Interviewer: What is the target?

Designer: A response regulator transcription factor from Streptococcus suis, possibly just one domain of it.

Interviewer: The target's sequence is: MTRILIAEDDVEIAYLERDYLEMQGYQVDLVHDGGLVEDQLKKEDYVLLMLDVMLPNKTGYDLCRDLRDKVDFPILMVTSKQETMDVVRGLGLGADDYISKPFDPMELVARVKAHLARYQRFQKDNDQQLGI

The starting binder is: NKIEETKKLIKFFKRMIVMAAKKIAELEIELAKNKGDKEKSEKIRAKIYRVEKLLKVFIKELKESEEELKRLENQ

Structure prediction before any mutation:
């Protein structure tokens, strides 16, 4: 099961993103408030978090900082501001992938596939090392 | 069958284009209402840009699906 969490405060934009990704074969959950992200992450197993920087109640910056060492899937920071992505990189916040200034749904799908391929390869290497 | 599946994709992307275009129009109206608020204007512009990127993807997907349907109907 490939499940994605989208944190986007604009409901209509979130629906466009969800509908596209669901057509690609993903399961998609939505949260519209940054304060709800961490609780939602406890409810399901996710392979990717798409995170708008400008969320109400808890920013994408704060979420990325708080989550970077707690999750093993990519956190994609979505913003239209290049300065914001430079700050994220400069602070070393640990997001595996950054979507730079424009969100690109095709890039999102490609990054999820790359993450799953790395995860699958990591599990195969561990099995060989342990003699499984 | 494959022709019917392609027709469903065409219908889906046509609907997505209409919804994205409508959202952009609504955001442009909201932007005009908030001209004096720099923070709100910046957020609204970011949303317009995100939906414009989605719209470009949907138009590309529609074109590709229409070309595929033409190919299938020529078999």

Where is the site?

Designer: It spans a helical face of the target, with Glu12, Ile13, Tyr15, Leu16, Asp19, Tyr20 and Met23, nearby Asp10, and the stretch from Lys101 to Met106. The binder lays two helices across it. All structures and binding outcomes here are computed predictions, not measurements.

Interviewer: The first trial puts serine in place of Lys53 and threonine in place of Val57. Would that hurt the binder's grip?

Designer: No, it is predicted to improve it. On the second helix, Lys53 rests on the target's Pro102, whereas serine hydrogen-bonds to the backbone of its Phe103. Threonine keeps valine's packing against the target's Tyr20, Pro105 and Met106, and the binder's Glu61 gains a hydrogen bond to that tyrosine. Small polar side chains may suit this loop, though neither mutation can take sole credit. This becomes the current lead.

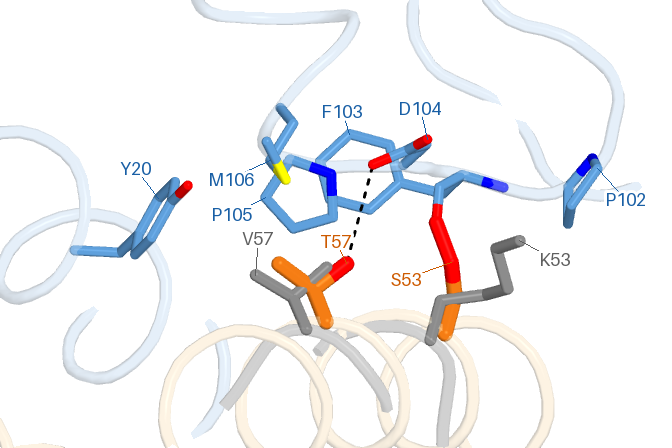
Serine in place of Lys53 and threonine in place of Val57 near the target's Tyr20 and Pro102 to Met106, with old side chains gray, new ones orange and target residues blue. Only one of the repeated predictions is pictured each time, with dashes for its possible hydrogen bonds; the text goes by what most predictions agree on, which may be fewer bonds.

Interviewer: What's the outcome of lysine in place of Glu26 with aspartate in place of Glu42?

Designer: No meaningful shift is predicted, so neither is kept. Lys26 turns a like-charge encounter with the target's Glu12 into a salt bridge, but Asp42 loses the bridge to the target's Lys81. The effects may cancel, or both may be small.

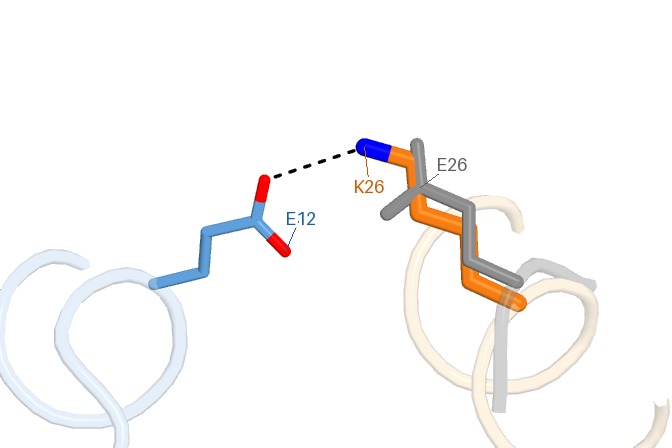
Lysine in place of Glu26, beside the target's Glu12.

Interviewer: How does binding shift, if at all, with arginine in place of Met19?

Designer: Upward, in the prediction. This first-helix position still packs against the target's Leu16 and now also forms a salt bridge with its Asp19. Arginine's long stem and charged tip seem to suit a greasy residue next to an acid. It joins the current lead.

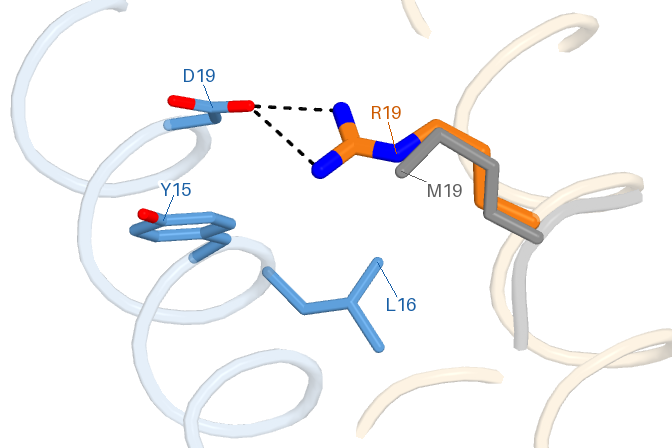
Arginine in place of Met19, with the target's Tyr15, Leu16 and Asp19.

Interviewer: Weaker or stronger: valine in place of Ala20?

Designer: Weaker, as modelled, so alanine stays. Alanine only grazes the target's Leu16. Valine packs against it, but the binder's Met16 loses contact with the target's Tyr20. The branched side chain may crowd its neighbors, and it also favors helices less.

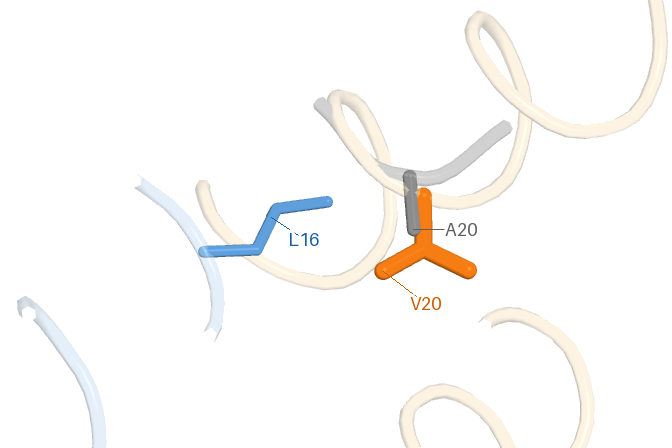
Valine in place of Ala20, beside the target's Leu16.

Interviewer: Claim: methionine in place of Leu54 beats the current lead. Agree or disagree?

Designer: Disagree; predicted binding is about equal. Both touch the target's Leu16, Glu17 and Phe103, and methionine adds its Pro105. Either hydrophobic side chain appears to fill the space adequately. Leucine remains.

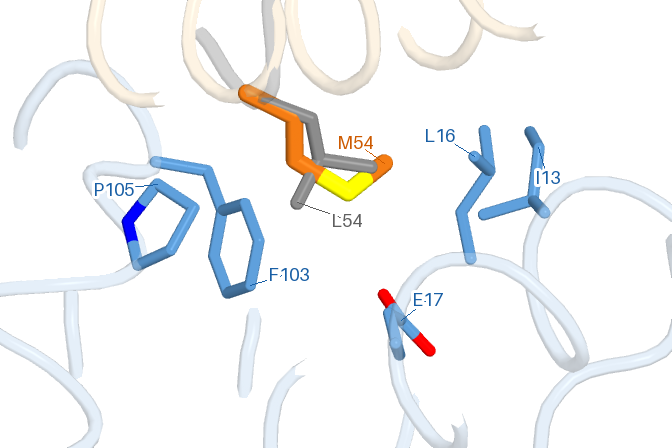
Methionine in place of Leu54, among the target's Ile13, Leu16, Glu17, Phe103 and Pro105.

Interviewer: Would glutamine in place of Glu61 loosen the grip?

Designer: No, binding is expected to hold steady. Glutamate's hydrogen bond to the target's Tyr20 gives way to glancing contact with that ring and Met106, while the binder's Lys47 gains a salt bridge to the target's Asp9. The hydrogen bond seems dispensable, or is compensated. The current lead keeps glutamate.

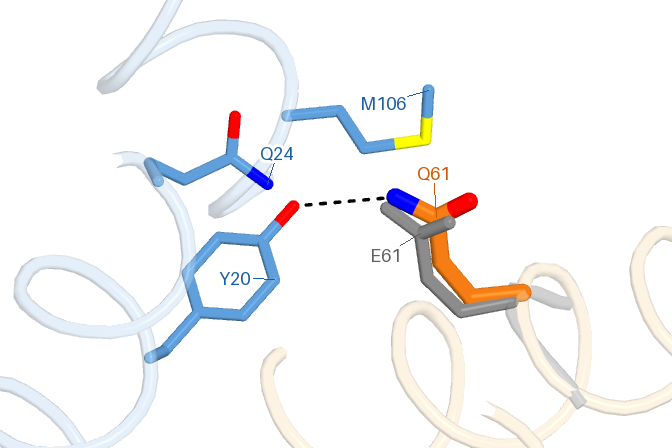
Glutamine in place of Glu61, near the target's Tyr20, Gln24 and Met106.

Interviewer: What comes of alanine in place of Phe13, leucine in place of Glu42 and arginine in place of Glu61?

Designer: A reduction in predicted binding, and all are dropped. Alanine gives up phenylalanine's packing on the target's Tyr20 and Met23. Arginine trades the Tyr20 hydrogen bond for contact with the target's Met106, and position 42 stays marginal. Losing the ring is a plausible cause, but this trial cannot isolate it.

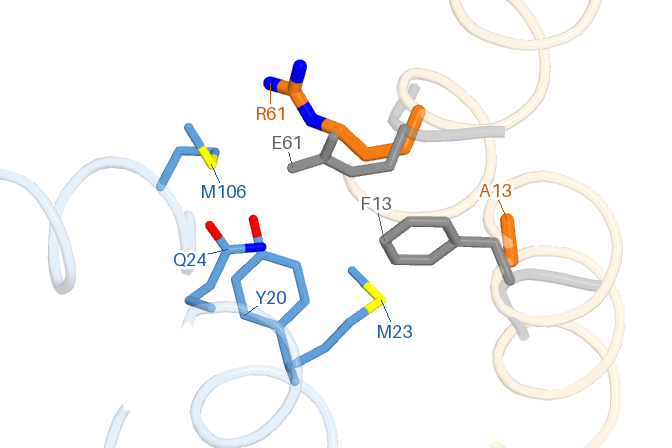
Arginine in place of Glu61 and alanine in place of Phe13, with the target's Tyr20, Met23, Gln24 and Met106.

Interviewer: Can you tell me how binding shifts with methionine in place of Arg50?

Designer: The computed shift is upward. Arginine, on the second helix, forms salt bridges with the target's Glu8, Glu17 and Asp52 and touches its Val78. Methionine abandons those and lies against the target's Lys101, Pro102 and Phe103. Burying charges means stripping away their water, so the bridges may be worth less than nonpolar packing on this loop. Methionine is carried forward.

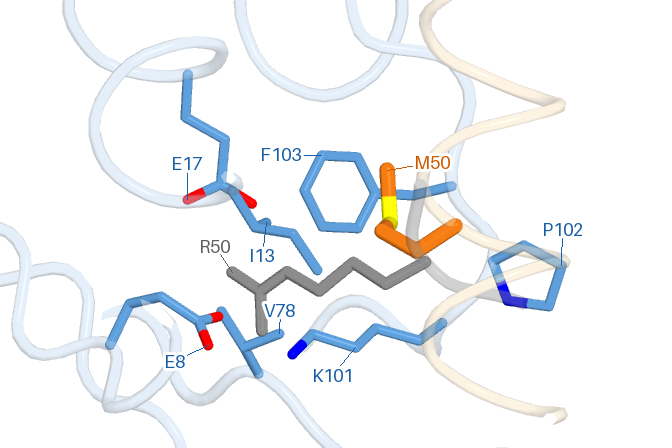
Methionine in place of Arg50, with the target's Glu8, Ile13, Glu17, Val78 and Lys101 to Phe103.

Interviewer: Weaker or stronger with alanine in place of Met16?

Designer: Far weaker, by prediction, and it is discarded. Methionine reaches from the first helix across the target's Leu16, Asp19 and Tyr20. With alanine, the binder has no reliable modelled placement, so I cannot describe new contacts. The methionine is probably a central anchor.

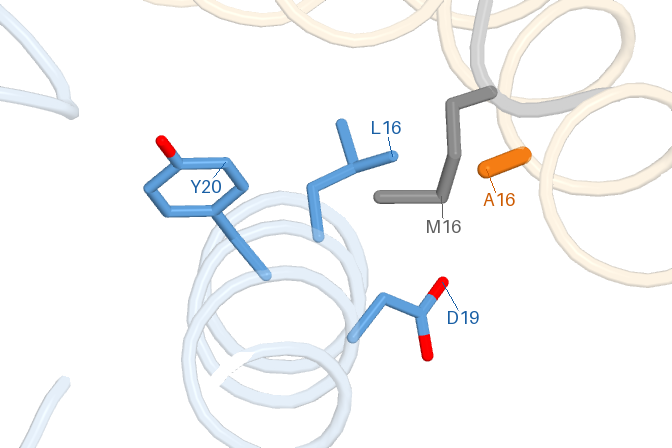
Alanine in place of Met16, with the target's Leu16, Asp19 and Tyr20.

Interviewer: Claim: leucine in place of Phe12 makes a better binder. Do you agree?

Designer: No; it is predicted to bind far worse. Phenylalanine covers the target's Asp19 and Met23, and leucine retains only Met23. Some new contacts form, but the binder's Met16 and Arg19 both leave the target's Leu16, and its Leu9 leaves the target's Met23. The broad ring may keep the first helix properly seated, and it stays.

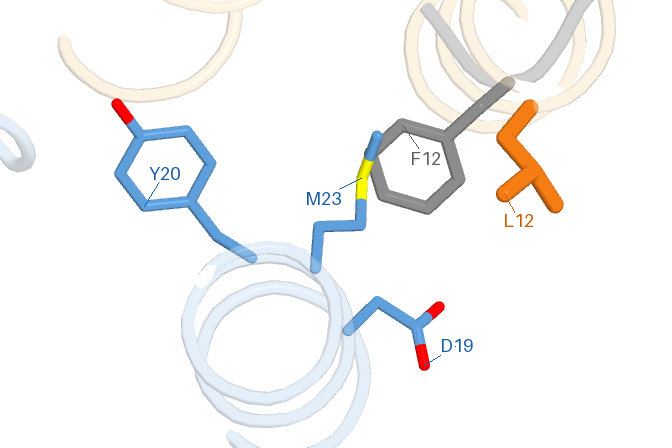
Leucine in place of Phe12, near the target's Asp19, Tyr20 and Met23.

Interviewer: Would glutamine in place of Phe13, arginine in place of Lys43 and glutamate in place of Lys60 hurt?

Designer: Yes, predicted binding falls sharply, so none is kept. Glutamine loses the packing on the target's Tyr20. Arg43 only brushes the target's Met54, and Glu60 loses a faint contact with its Met106. The binder's Thr57 also loses a hydrogen bond it has by now formed with the target's Asp104. Suspicion again falls on removing Phe13, though again other mutations accompany it.

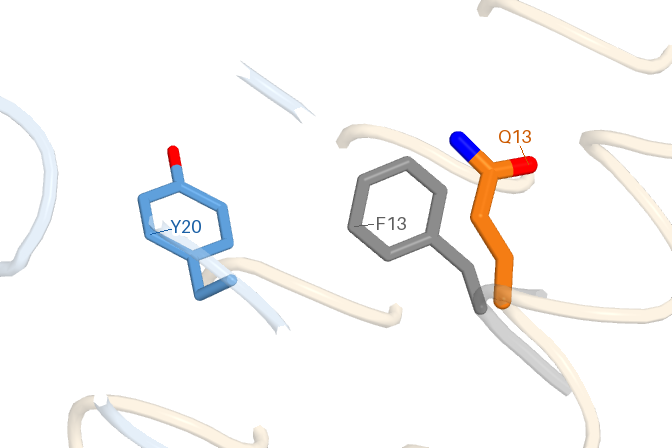
Glutamine in place of Phe13, beside the target's Tyr20.

Interviewer: What's the outcome of tyrosine in place of Lys23?

Designer: A predicted improvement. Lysine forms salt bridges with the target's Asp10 and Glu12. Tyrosine packs against both and hydrogen-bonds to Asp10, while the binder's Met50 gains contact with the target's Ile13. A ring with a polar tip may cover this acidic edge better than a flexible charge. It enters the current lead.

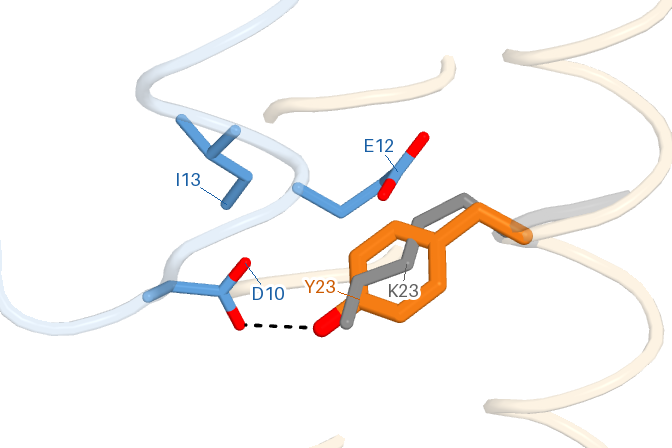
Tyrosine in place of Lys23, with the target's Asp10, Glu12 and Ile13.

Interviewer: Which way does binding move, if at all, with aspartate in place of Glu61?

Designer: Downward, as computed, so glutamate stays. The hydrogen bond to the target's Tyr20 survives, but the binder's Thr57 loses contact with the target's Met106. Since glutamine is tolerated, length may matter more than charge: a shorter side chain might make that bond only by disturbing nearby packing.

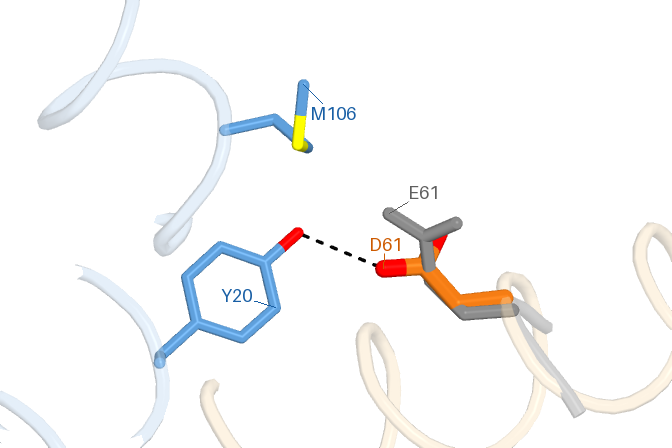
Aspartate in place of Glu61, with the target's Tyr20 and Met106.

Interviewer: Weaker or stronger: valine in place of Ile17 with alanine in place of Glu67?

Designer: Neither, in the prediction. These positions make no lasting contact with the target before or after, which fits the result. The current lead is unchanged.

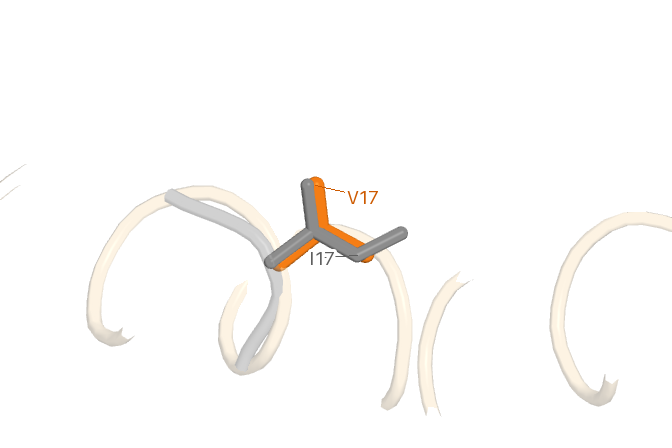
Valine in place of Ile17, with no target residue close enough to show.

Interviewer: Claim: methionine in place of Thr57 improves on the current lead. Agree or disagree?

Designer: Disagree; modelled binding is much worse. Threonine packs against the target's Tyr20, Pro105 and Met106 and hydrogen-bonds to its Asp104. Methionine keeps only Pro105. Valine also makes those packing contacts, so the spot probably needs a compact, branched side chain. Threonine remains.

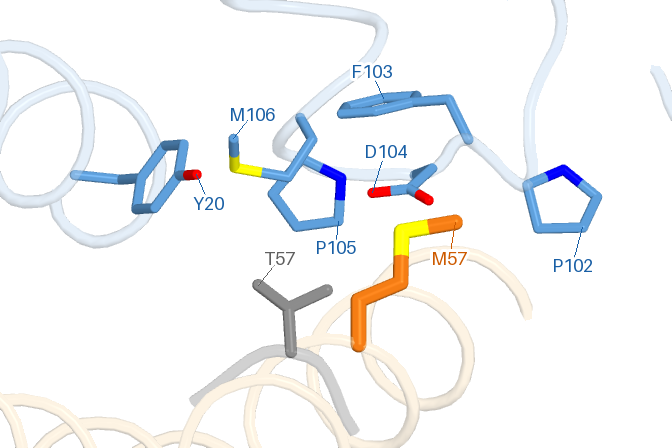
Methionine in place of Thr57, with the target's Tyr20 and Pro102 to Met106.

Interviewer: Would lysine in place of Glu28, lysine in place of Ile59 and alanine in place of Lys70 hurt the grip?

Designer: No, they are predicted to improve it, and all are kept. None of these positions steadily touches the target before or after, so contacts do not explain the gain.

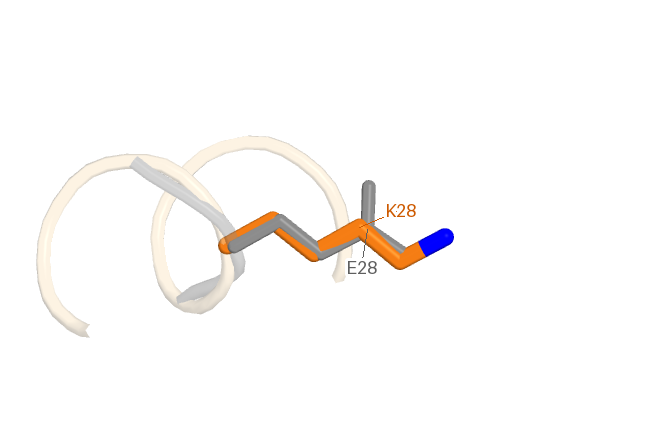
Lysine in place of Glu28, with no target residue near enough to show.

Interviewer: Which design comes out best overall?

Designer: That last one, with a confidently modelled interface and far better predicted binding than the start. It carries Arg19, Tyr23, Lys28, Met50, Ser53, Thr57, Lys59 and Ala70.

Its sequence is: NKIEETKKLIKFFKRMIVRAAKYIAELKIELAKNKGDKEKSEKIRAKIYMVESLLKTFKKELKESEEELARLENQ

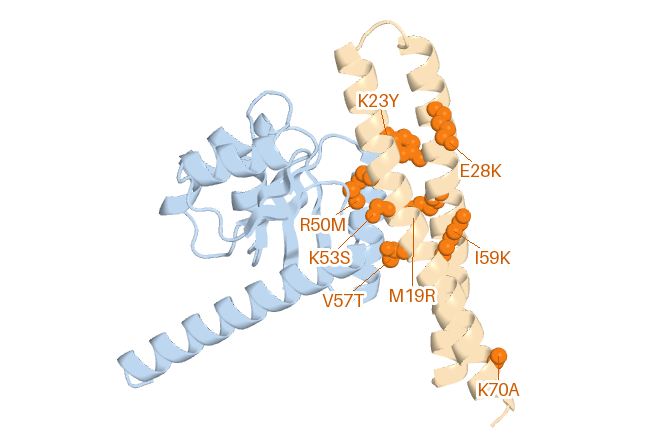
The final complex, with the target pale blue, the binder pale orange and side chains that differ from the start as orange spheres.

Interviewer: What does this target want from a binder?

Designer: The predictions favor large hydrophobic side chains over the target's Leu16, Tyr20 and Met23: the binder's Met16 and Phe12, and probably Phe13. Beside them, they favor Arg19 reaching the target's Asp19, and Tyr23 covering its Asp10 and Glu12.

On the binder's second helix, they favor methionine at 50 against the target's Lys101 to Phe103, leucine or methionine at 54, and the small polar pair Ser53 and Thr57, hydrogen-bonding to that loop. Position 61 accepts glutamate or glutamine.

They argue against shrinking the hydrophobic anchors, putting valine at 20 or a long side chain at 57, and shortening 61. Nor should salt bridges be preserved for their own sake: at binder positions 23 and 50, uncharged side chains that pack well are predicted to bind better.